# Reshaping a minibinder for a Flavobacteriaceae response regulator

The target was a response regulator from Flavobacteriaceae, or possibly one domain of it.

Target sequence: MTDKILVIDDDPIIRKLTQRLLKIAEFSDESQVFTNGFDALVYLKQEHHSDVRFVIFLDINMPKMNGWEFLEQLEKENFDYNMSIFLITSSVDQNDHFRAKVNTAVRDIITKPFTLKKLKSLKSII

Starting binder sequence: MSKKEKRLLKALEEAVDSGDEEYVKLLIETLLEGVEDGYLSEKSKEYIKDAYEQMKKEVEEEENQ

Modelled complex:
Amino acid sequence: MTDKILVIDDDPIIRKLTQRLLKIAEFSDESQVFTNGFDALVYLKQEHHSDVRFVIFLDINMPKMNGWEFLEQLEKENFDYNMSIFLITSSVDQNDHFRAKVNTAVRDIITKPFTLKKLKSLKSII
Amino acid sequence: MSKKEKRLLKALEEAVDSGDEEYVKLLIETLLEGVEDGYLSEKSKEYIKDAYEQMKKEVEEEENQ
């Protein structure tokens, strides 16, 4: 089983911070970064194998394809046996939190930027 | 100042208040790089430096008390 960590966020500061936090939290020494959902979907299609688990940190508020549209496309592609998806939001909007809780593909929804403590706590629910 | 900048600076303030020195140092480094690269305004640099000095003073005071 190989874990592949994806960080999907159009904000360069958040991408860099998240990668650094993942390394310090000993989550992963390597992560793949994407500025949009479309490029991330291409990567998932290419790298999807029975022995791969994807751990995805997904920004909700992205241009072109937002995080909700990305999740819809994943469901249509029907290829995910081992995905752990964490939604990242800039707000505490109750509607987004409720929507995340009812989506069976989503493990948690988190306000960005991540804290180190929060990221360490997520390791138990991958 | 943008909403993004305000959110990041608020997160830094909260981190300093929490006393998580490792996290504060990581935030400061990353945010200063953001200023250098033009993603954050030069005004943010002053707030970031103030947070660094506040963290340093709190560490020194703990060692003395």

All structures and binding effects described here were computed predictions, and none was measured.

## Around the target's Pro113 to Leu116

The first mutant changed the binder's arginine 7 to isoleucine and tyrosine 23 to leucine. Arg7 had rested on target Ser90, near the like-charged Lys112. Tyr23 had lain against target Leu21, Thr115 and Leu116 and hydrogen-bonded to the backbone of Phe114. The predicted call was far worse binding than the parent, the best design so far. No reliable complex emerged. Leucine cannot make tyrosine's side-chain hydrogen bond, a plausible cost, but the swaps were not separated.

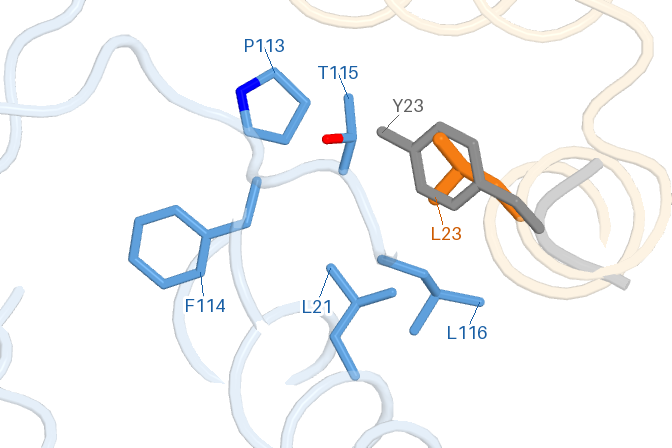
Tyrosine 23 to leucine, with the old side chain gray, the new one orange, and target Leu21, Pro113, Phe114, Thr115 and Leu116 blue. Dashes in these pictures mark polar contacts in a single prediction; the text goes by what most predictions agree on, which may be fewer bonds.

Aspartate 20 to asparagine altered a binder loop residue that grazed target Leu116. This mutant's predicted affinity came out far behind the parent's. Asn20 made no lasting contact. Binder Lys4 gained a salt bridge to target Asp10, but Leu8 lost target Pro113 and Tyr23 lost target Leu116. These scattered changes suggested that a nearly same-sized swap had shifted how the binder sat.

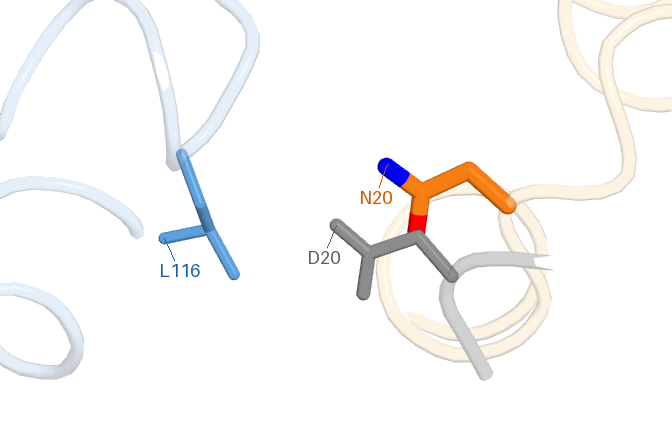
Aspartate 20 to asparagine, beside target Leu116.

## Helix 2 and the target's Lys16 to Ile24

Glutamate 21 to histidine changed a position in the binder's second helix with no persistent target contact. The prediction was essentially unchanged binding. His21 also stayed clear of the target, probably explaining why the lost charge mattered little.

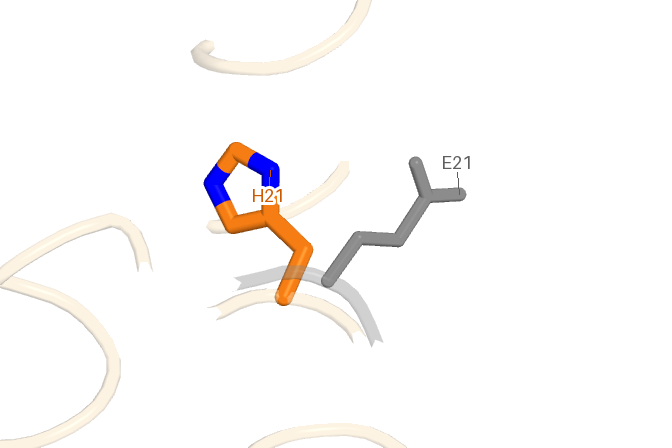
Glutamate 21 to histidine, with no target residue near enough to show.

The next mutant combined glutamate 22 to aspartate, leucine 26 to isoleucine, glutamate 29 to aspartate and glutamate 33 to serine. Glu22 had touched target Ile24, and Leu26 had covered target Leu17, Arg20, Leu21 and Ile24. Glu29 had brushed target Arg20, while Glu33 formed salt bridges with target Lys16 and Arg20. Introducing these swaps lowered the predicted affinity.

Asp22 lost its contact and Ile26 no longer reached target Leu17. Asp29 gained a salt bridge to target Arg20, while Ser33 made only a hydrogen bond to target Lys16. Giving up Glu33's charge pairing may have hurt, although no swap could be singled out.

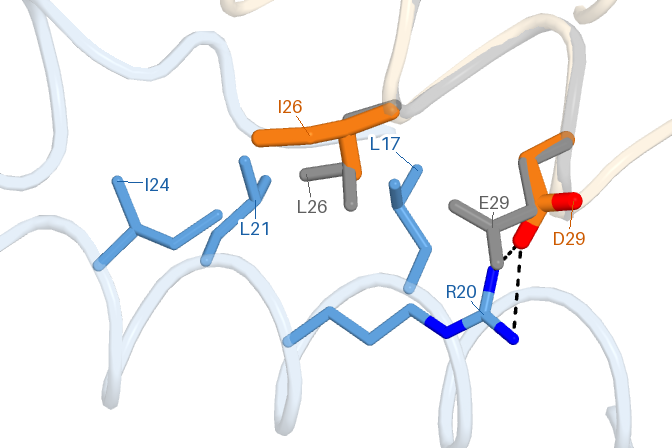
Leucine 26 to isoleucine and glutamate 29 to aspartate, with target Leu17, Arg20, Leu21 and Ile24.

## Near the target's Ser90 and Asp11 to Ile13

Arginine 7 to phenylalanine replaced the binder side chain lying on target Ser90 near Lys112. The thing to know about this swap was that it weakened the modelled interaction. Phe7 touched target Ser90, Lys112 and Pro113, but binder Leu8 lost its hold on Pro113. The ring may have displaced its neighbour, outweighing any relief from charge repulsion.

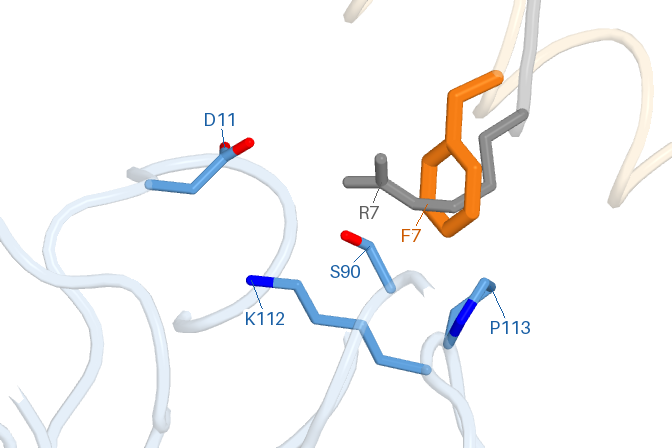
Arginine 7 to phenylalanine, among target Asp11, Ser90, Lys112 and Pro113.

Still on the starting design, lysine 4 to arginine was paired with tyrosine 39 to histidine. Lys4 had scarcely reached target Asp11, and Tyr39 had leaned on target Pro12 and Ile13. The computed call was better binding, and this mutant became the parent. Arg4 lay against target Asp11 and formed a salt bridge, while His39 kept tyrosine's partners. Arginine's long reach and broad charged tip suit a carboxylate, but either swap could have supplied the gain.

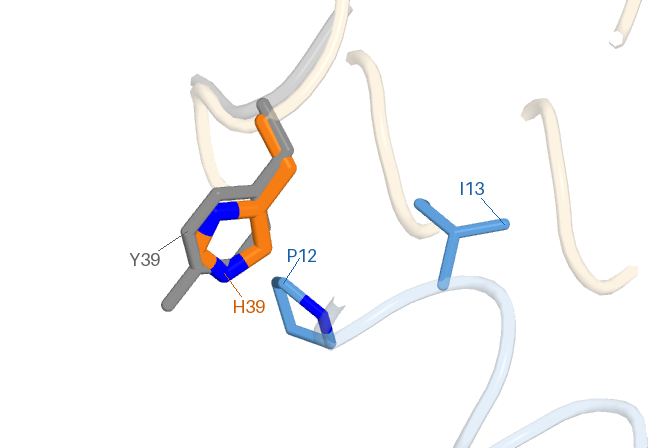
Tyrosine 39 to histidine, against target Pro12 and Ile13.

Leucine 31 to valine and glycine 34 to proline changed helix 2 residues that had both skimmed target Ile13. Set against the new parent, the predicted affinity fell far behind. The binder could not be placed with confidence. Proline lacks the backbone NH that helical hydrogen bonding needs, and valine favors helices less than leucine does, so either might have disturbed the helix.

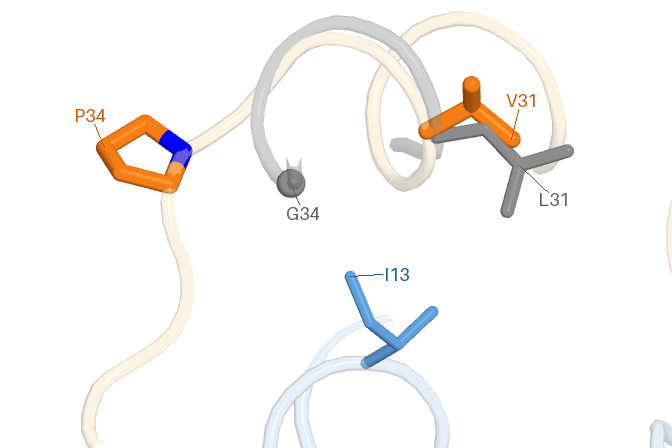
Glycine 34 to proline and leucine 31 to valine near target Ile13, with the mutant overlaid on the parent's pose.

## The patch around the target's Ile24

Leucine 26 to threonine changed the binder residue spanning target Leu17, Arg20, Leu21 and Ile24. The prediction was enhanced binding, and the swap was carried forward. Thr26 let go of Leu17 and kept the rest. Isoleucine had made the same contacts in a mutant that fared worse, so contacts alone did not explain the gain. Perhaps a smaller, partly polar side chain sat more comfortably beside the target's charged Arg20.

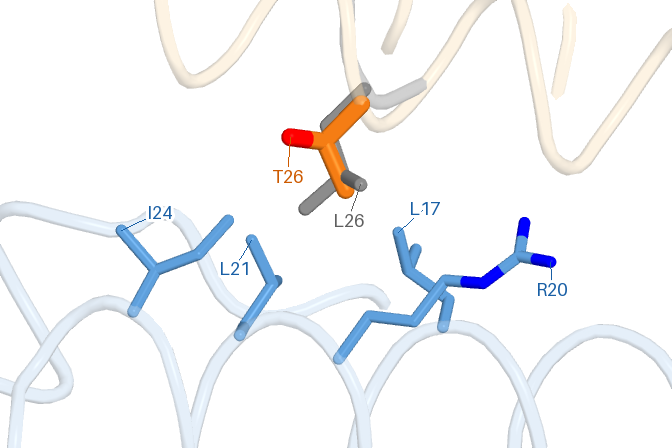
Leucine 26 to threonine, facing target Leu17, Arg20, Leu21 and Ile24.

Glutamate 22 to leucine came with glutamate 46 to lysine. In this parent Glu22 touched target Ile24 and Leu116, whereas Glu46, on helix 3, had no regular target partner. Introducing the pair kept the predicted affinity about level, and neither was retained. Leu22 met the same residues, Lys46 met none, and binder Asp37 lost a salt bridge to target Lys16. Extra hydrophobicity at position 22 apparently added little.

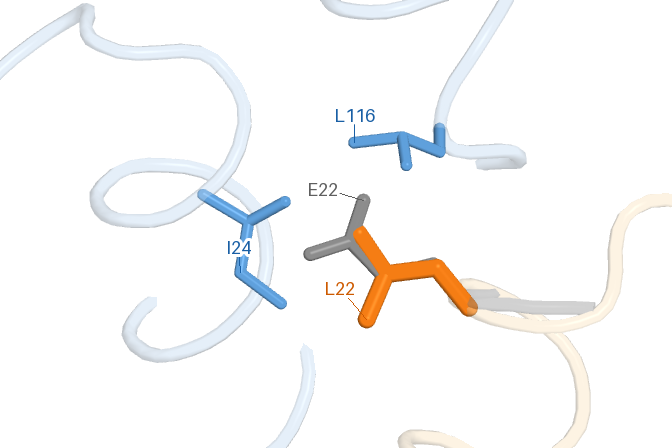
Glutamate 22 to leucine, with target Ile24 and Leu116.

Another mutant carried leucine 8 to glycine, aspartate 20 to serine, glutamate 22 to lysine and threonine 30 to isoleucine. Leu8 had contacted target Ile13 and Pro113, Asp20 had grazed target Leu116 and Lys117, and Glu22 had met target Ile24 and Leu116. Thr30 had sat against target Lys16 and Leu17, hydrogen-bonding to Arg20. Together, the swaps greatly weakened the predicted interaction. No trustworthy arrangement was found. Stripping away Leu8's side chain and Thr30's hydroxyl could both have contributed, as could the charge changes.

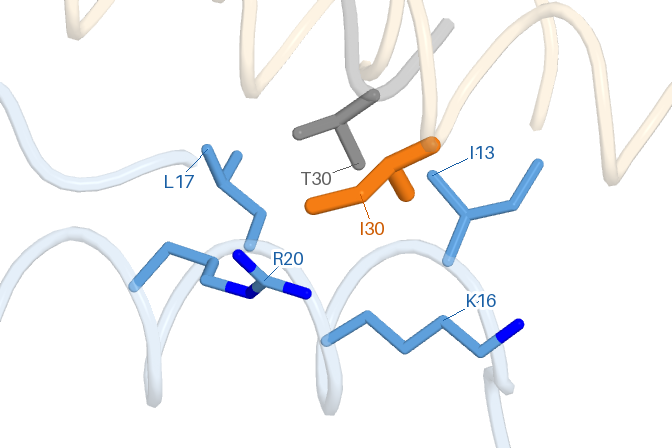
Threonine 30 to isoleucine, amid target Ile13, Lys16, Leu17 and Arg20.

Glutamate 22 to leucine was then combined with glutamate 29 to aspartate. Glu22 had rested on target Ile24 and Leu116, and Glu29 had only brushed target Arg20. The predicted call was no real difference, so the parent stayed. Both new residues reproduced the old contacts. Asp29 did not form the salt bridge seen earlier, possibly because binder Glu33 was still there to engage Arg20.

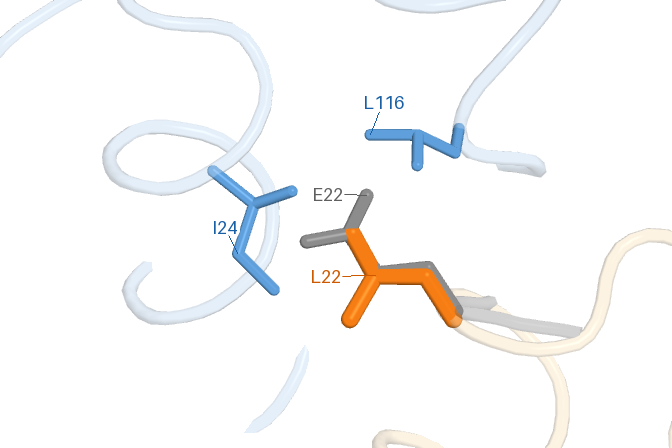
Glutamate 22 to leucine, alongside target Ile24 and Leu116.

## Helices 1 and 3 beyond the contact surface

Glutamate 13 to lysine reversed a charge on the binder's first helix, at a site without sustained target contact. The computed affinity came out about even with the parent's. Lys13 found no partner either, so the reversal was probably too remote to matter.

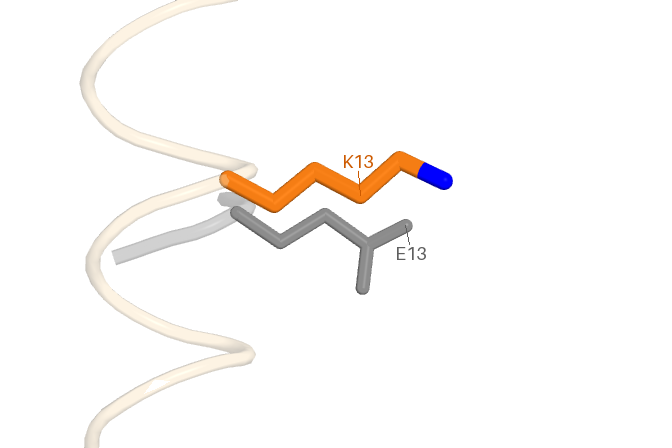
Glutamate 13 to lysine, with no target residue within drawing range.

Alanine 51 to glycine removed a methyl group from helix 3, where it had not engaged the target. Binding was predicted to stay much the same. Gly51 made no contact, and although glycine tends to loosen helices, this one seemed to tolerate it.

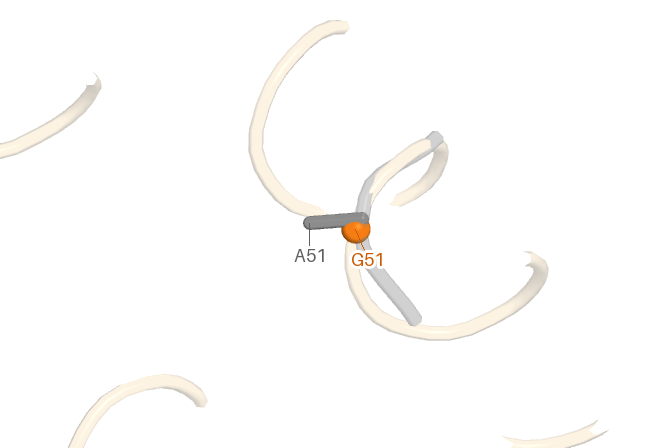
Alanine 51 to glycine, with no target residue close enough to appear.

Glutamate 42 to glutamine neutralized another helix 3 residue lacking a stable target contact. Introducing it roughly preserved the expected affinity, presumably because Gln42 also remained outside the interface. None of these three swaps was kept.

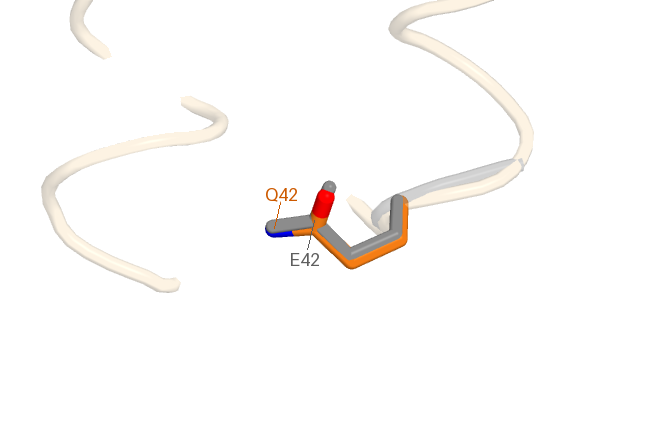
Glutamate 42 to glutamine, too far from target residues for any to be drawn.

## The target's Ile13 and Pro113 patch and its neighbours

Leucine 8 to phenylalanine was joined by glutamate 21 to histidine, glutamate 22 to leucine and glutamate 29 to aspartate. Leu8 had lain on target Ile13 and Pro113, and Glu22 on target Ile24 and Leu116. Glu21 had no partner, and Glu29 just reached target Arg20. The point to note was that this set strengthened the predicted interaction, making it the parent.

Phe8 kept leucine's contacts and added target Ile14. Leu22 touched only target Ile24, while His21 and Asp29 gained nothing. The larger ring plausibly covered the hydrophobic patch more fully. The other swaps had looked neutral before, which supported that reading, but Phe8 was never tried alone.

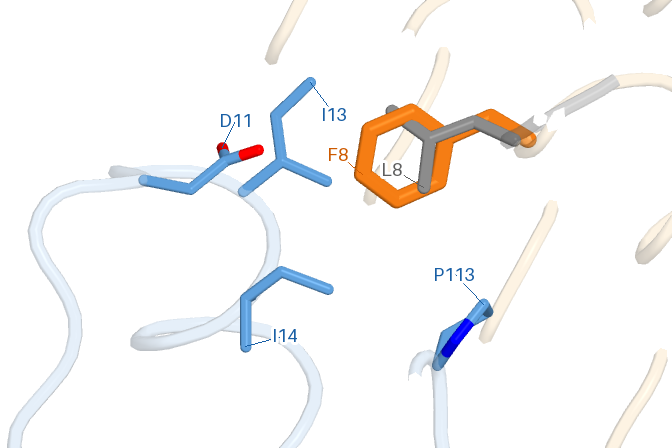
Leucine 8 to phenylalanine, with target Asp11, Ile13, Ile14 and Pro113.

The next swaps were arginine 7 to glutamate, tyrosine 23 to leucine, aspartate 29 to glutamate and threonine 30 to glutamate. Arg7 had touched target Ser90, and Asp29 had skimmed target Arg20. Tyr23 had nestled among target Leu21, Phe114, Thr115 and Leu116, with its backbone hydrogen bond to Phe114. Thr30 had met target Lys16 and Leu17 and hydrogen-bonded to Arg20. The modelled call was far worse binding, with no dependable placement. Both mutants bearing Leu23 had now fared this way, which cast suspicion on losing the tyrosine without isolating it.

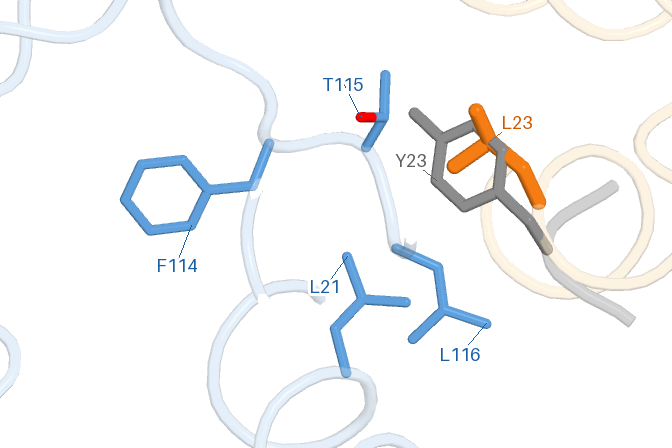
Tyrosine 23 to leucine, overlaid on the parent's pose beside target Leu21, Phe114, Thr115 and Leu116.

Phenylalanine 8 to glutamine replaced the binder ring covering target Ile13, Ile14 and Pro113. The predicted affinity came out far behind the parent's. Gln8 hydrogen-bonded to target Asp11 but left the hydrophobic patch, and binder Tyr23 lost target Leu116. A polar contact apparently could not repay the lost nonpolar packing.

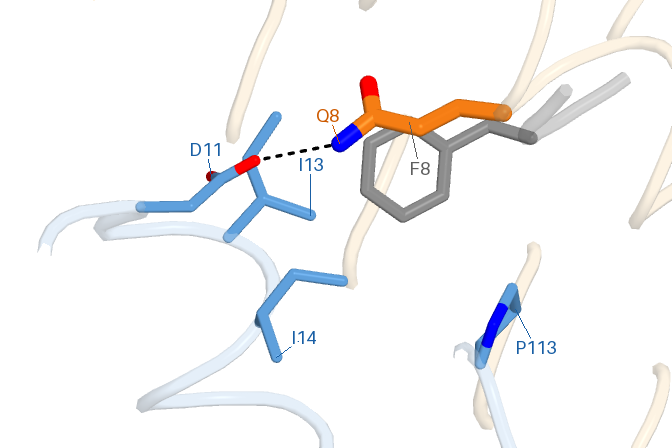
Phenylalanine 8 to glutamine, near target Asp11, Ile13, Ile14 and Pro113.

## The interface as a whole

The best design carried Arg4, Phe8, His21, Leu22, Thr26, Asp29 and His39. It was predicted to bind far better than the starting design, and its interface was modelled with confidence.

Final binder sequence: MSKREKRFLKALEEAVDSGDHLYVKTLIDTLLEGVEDGHLSEKSKEYIKDAYEQMKKEVEEEENQ

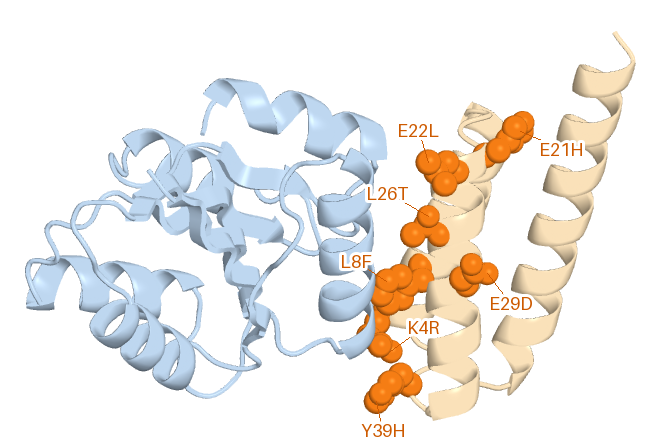
The final complex, with the target pale blue, the binder pale orange and side chains that differ from the start as orange spheres.

The predictions favored a large hydrophobic residue at binder position 8, covering target Ile13, Ile14 and Pro113. They also favored designs retaining Tyr23, whose ring packed near target Leu21 and Leu116 and whose side chain could hydrogen-bond to the Phe114 backbone.

Along helix 2, threonine was preferred to leucine at position 26. The best design kept nonpolar Leu27 on target Leu17, Thr30 hydrogen-bonded to target Arg20, and acidic Glu33 and Asp37 paired with the target's basic Lys16 and Arg20 patch. Arg4, facing target Asp11, and His39, on target Pro12 and Ile13, were favored as a pair.

The predictions argued against glutamine at binder position 8, phenylalanine at 7 and asparagine at 20. Less directly, they discouraged leucine at 23, serine at 33 and proline within helix 2. Swaps away from the contact surface offered no evident predicted gain.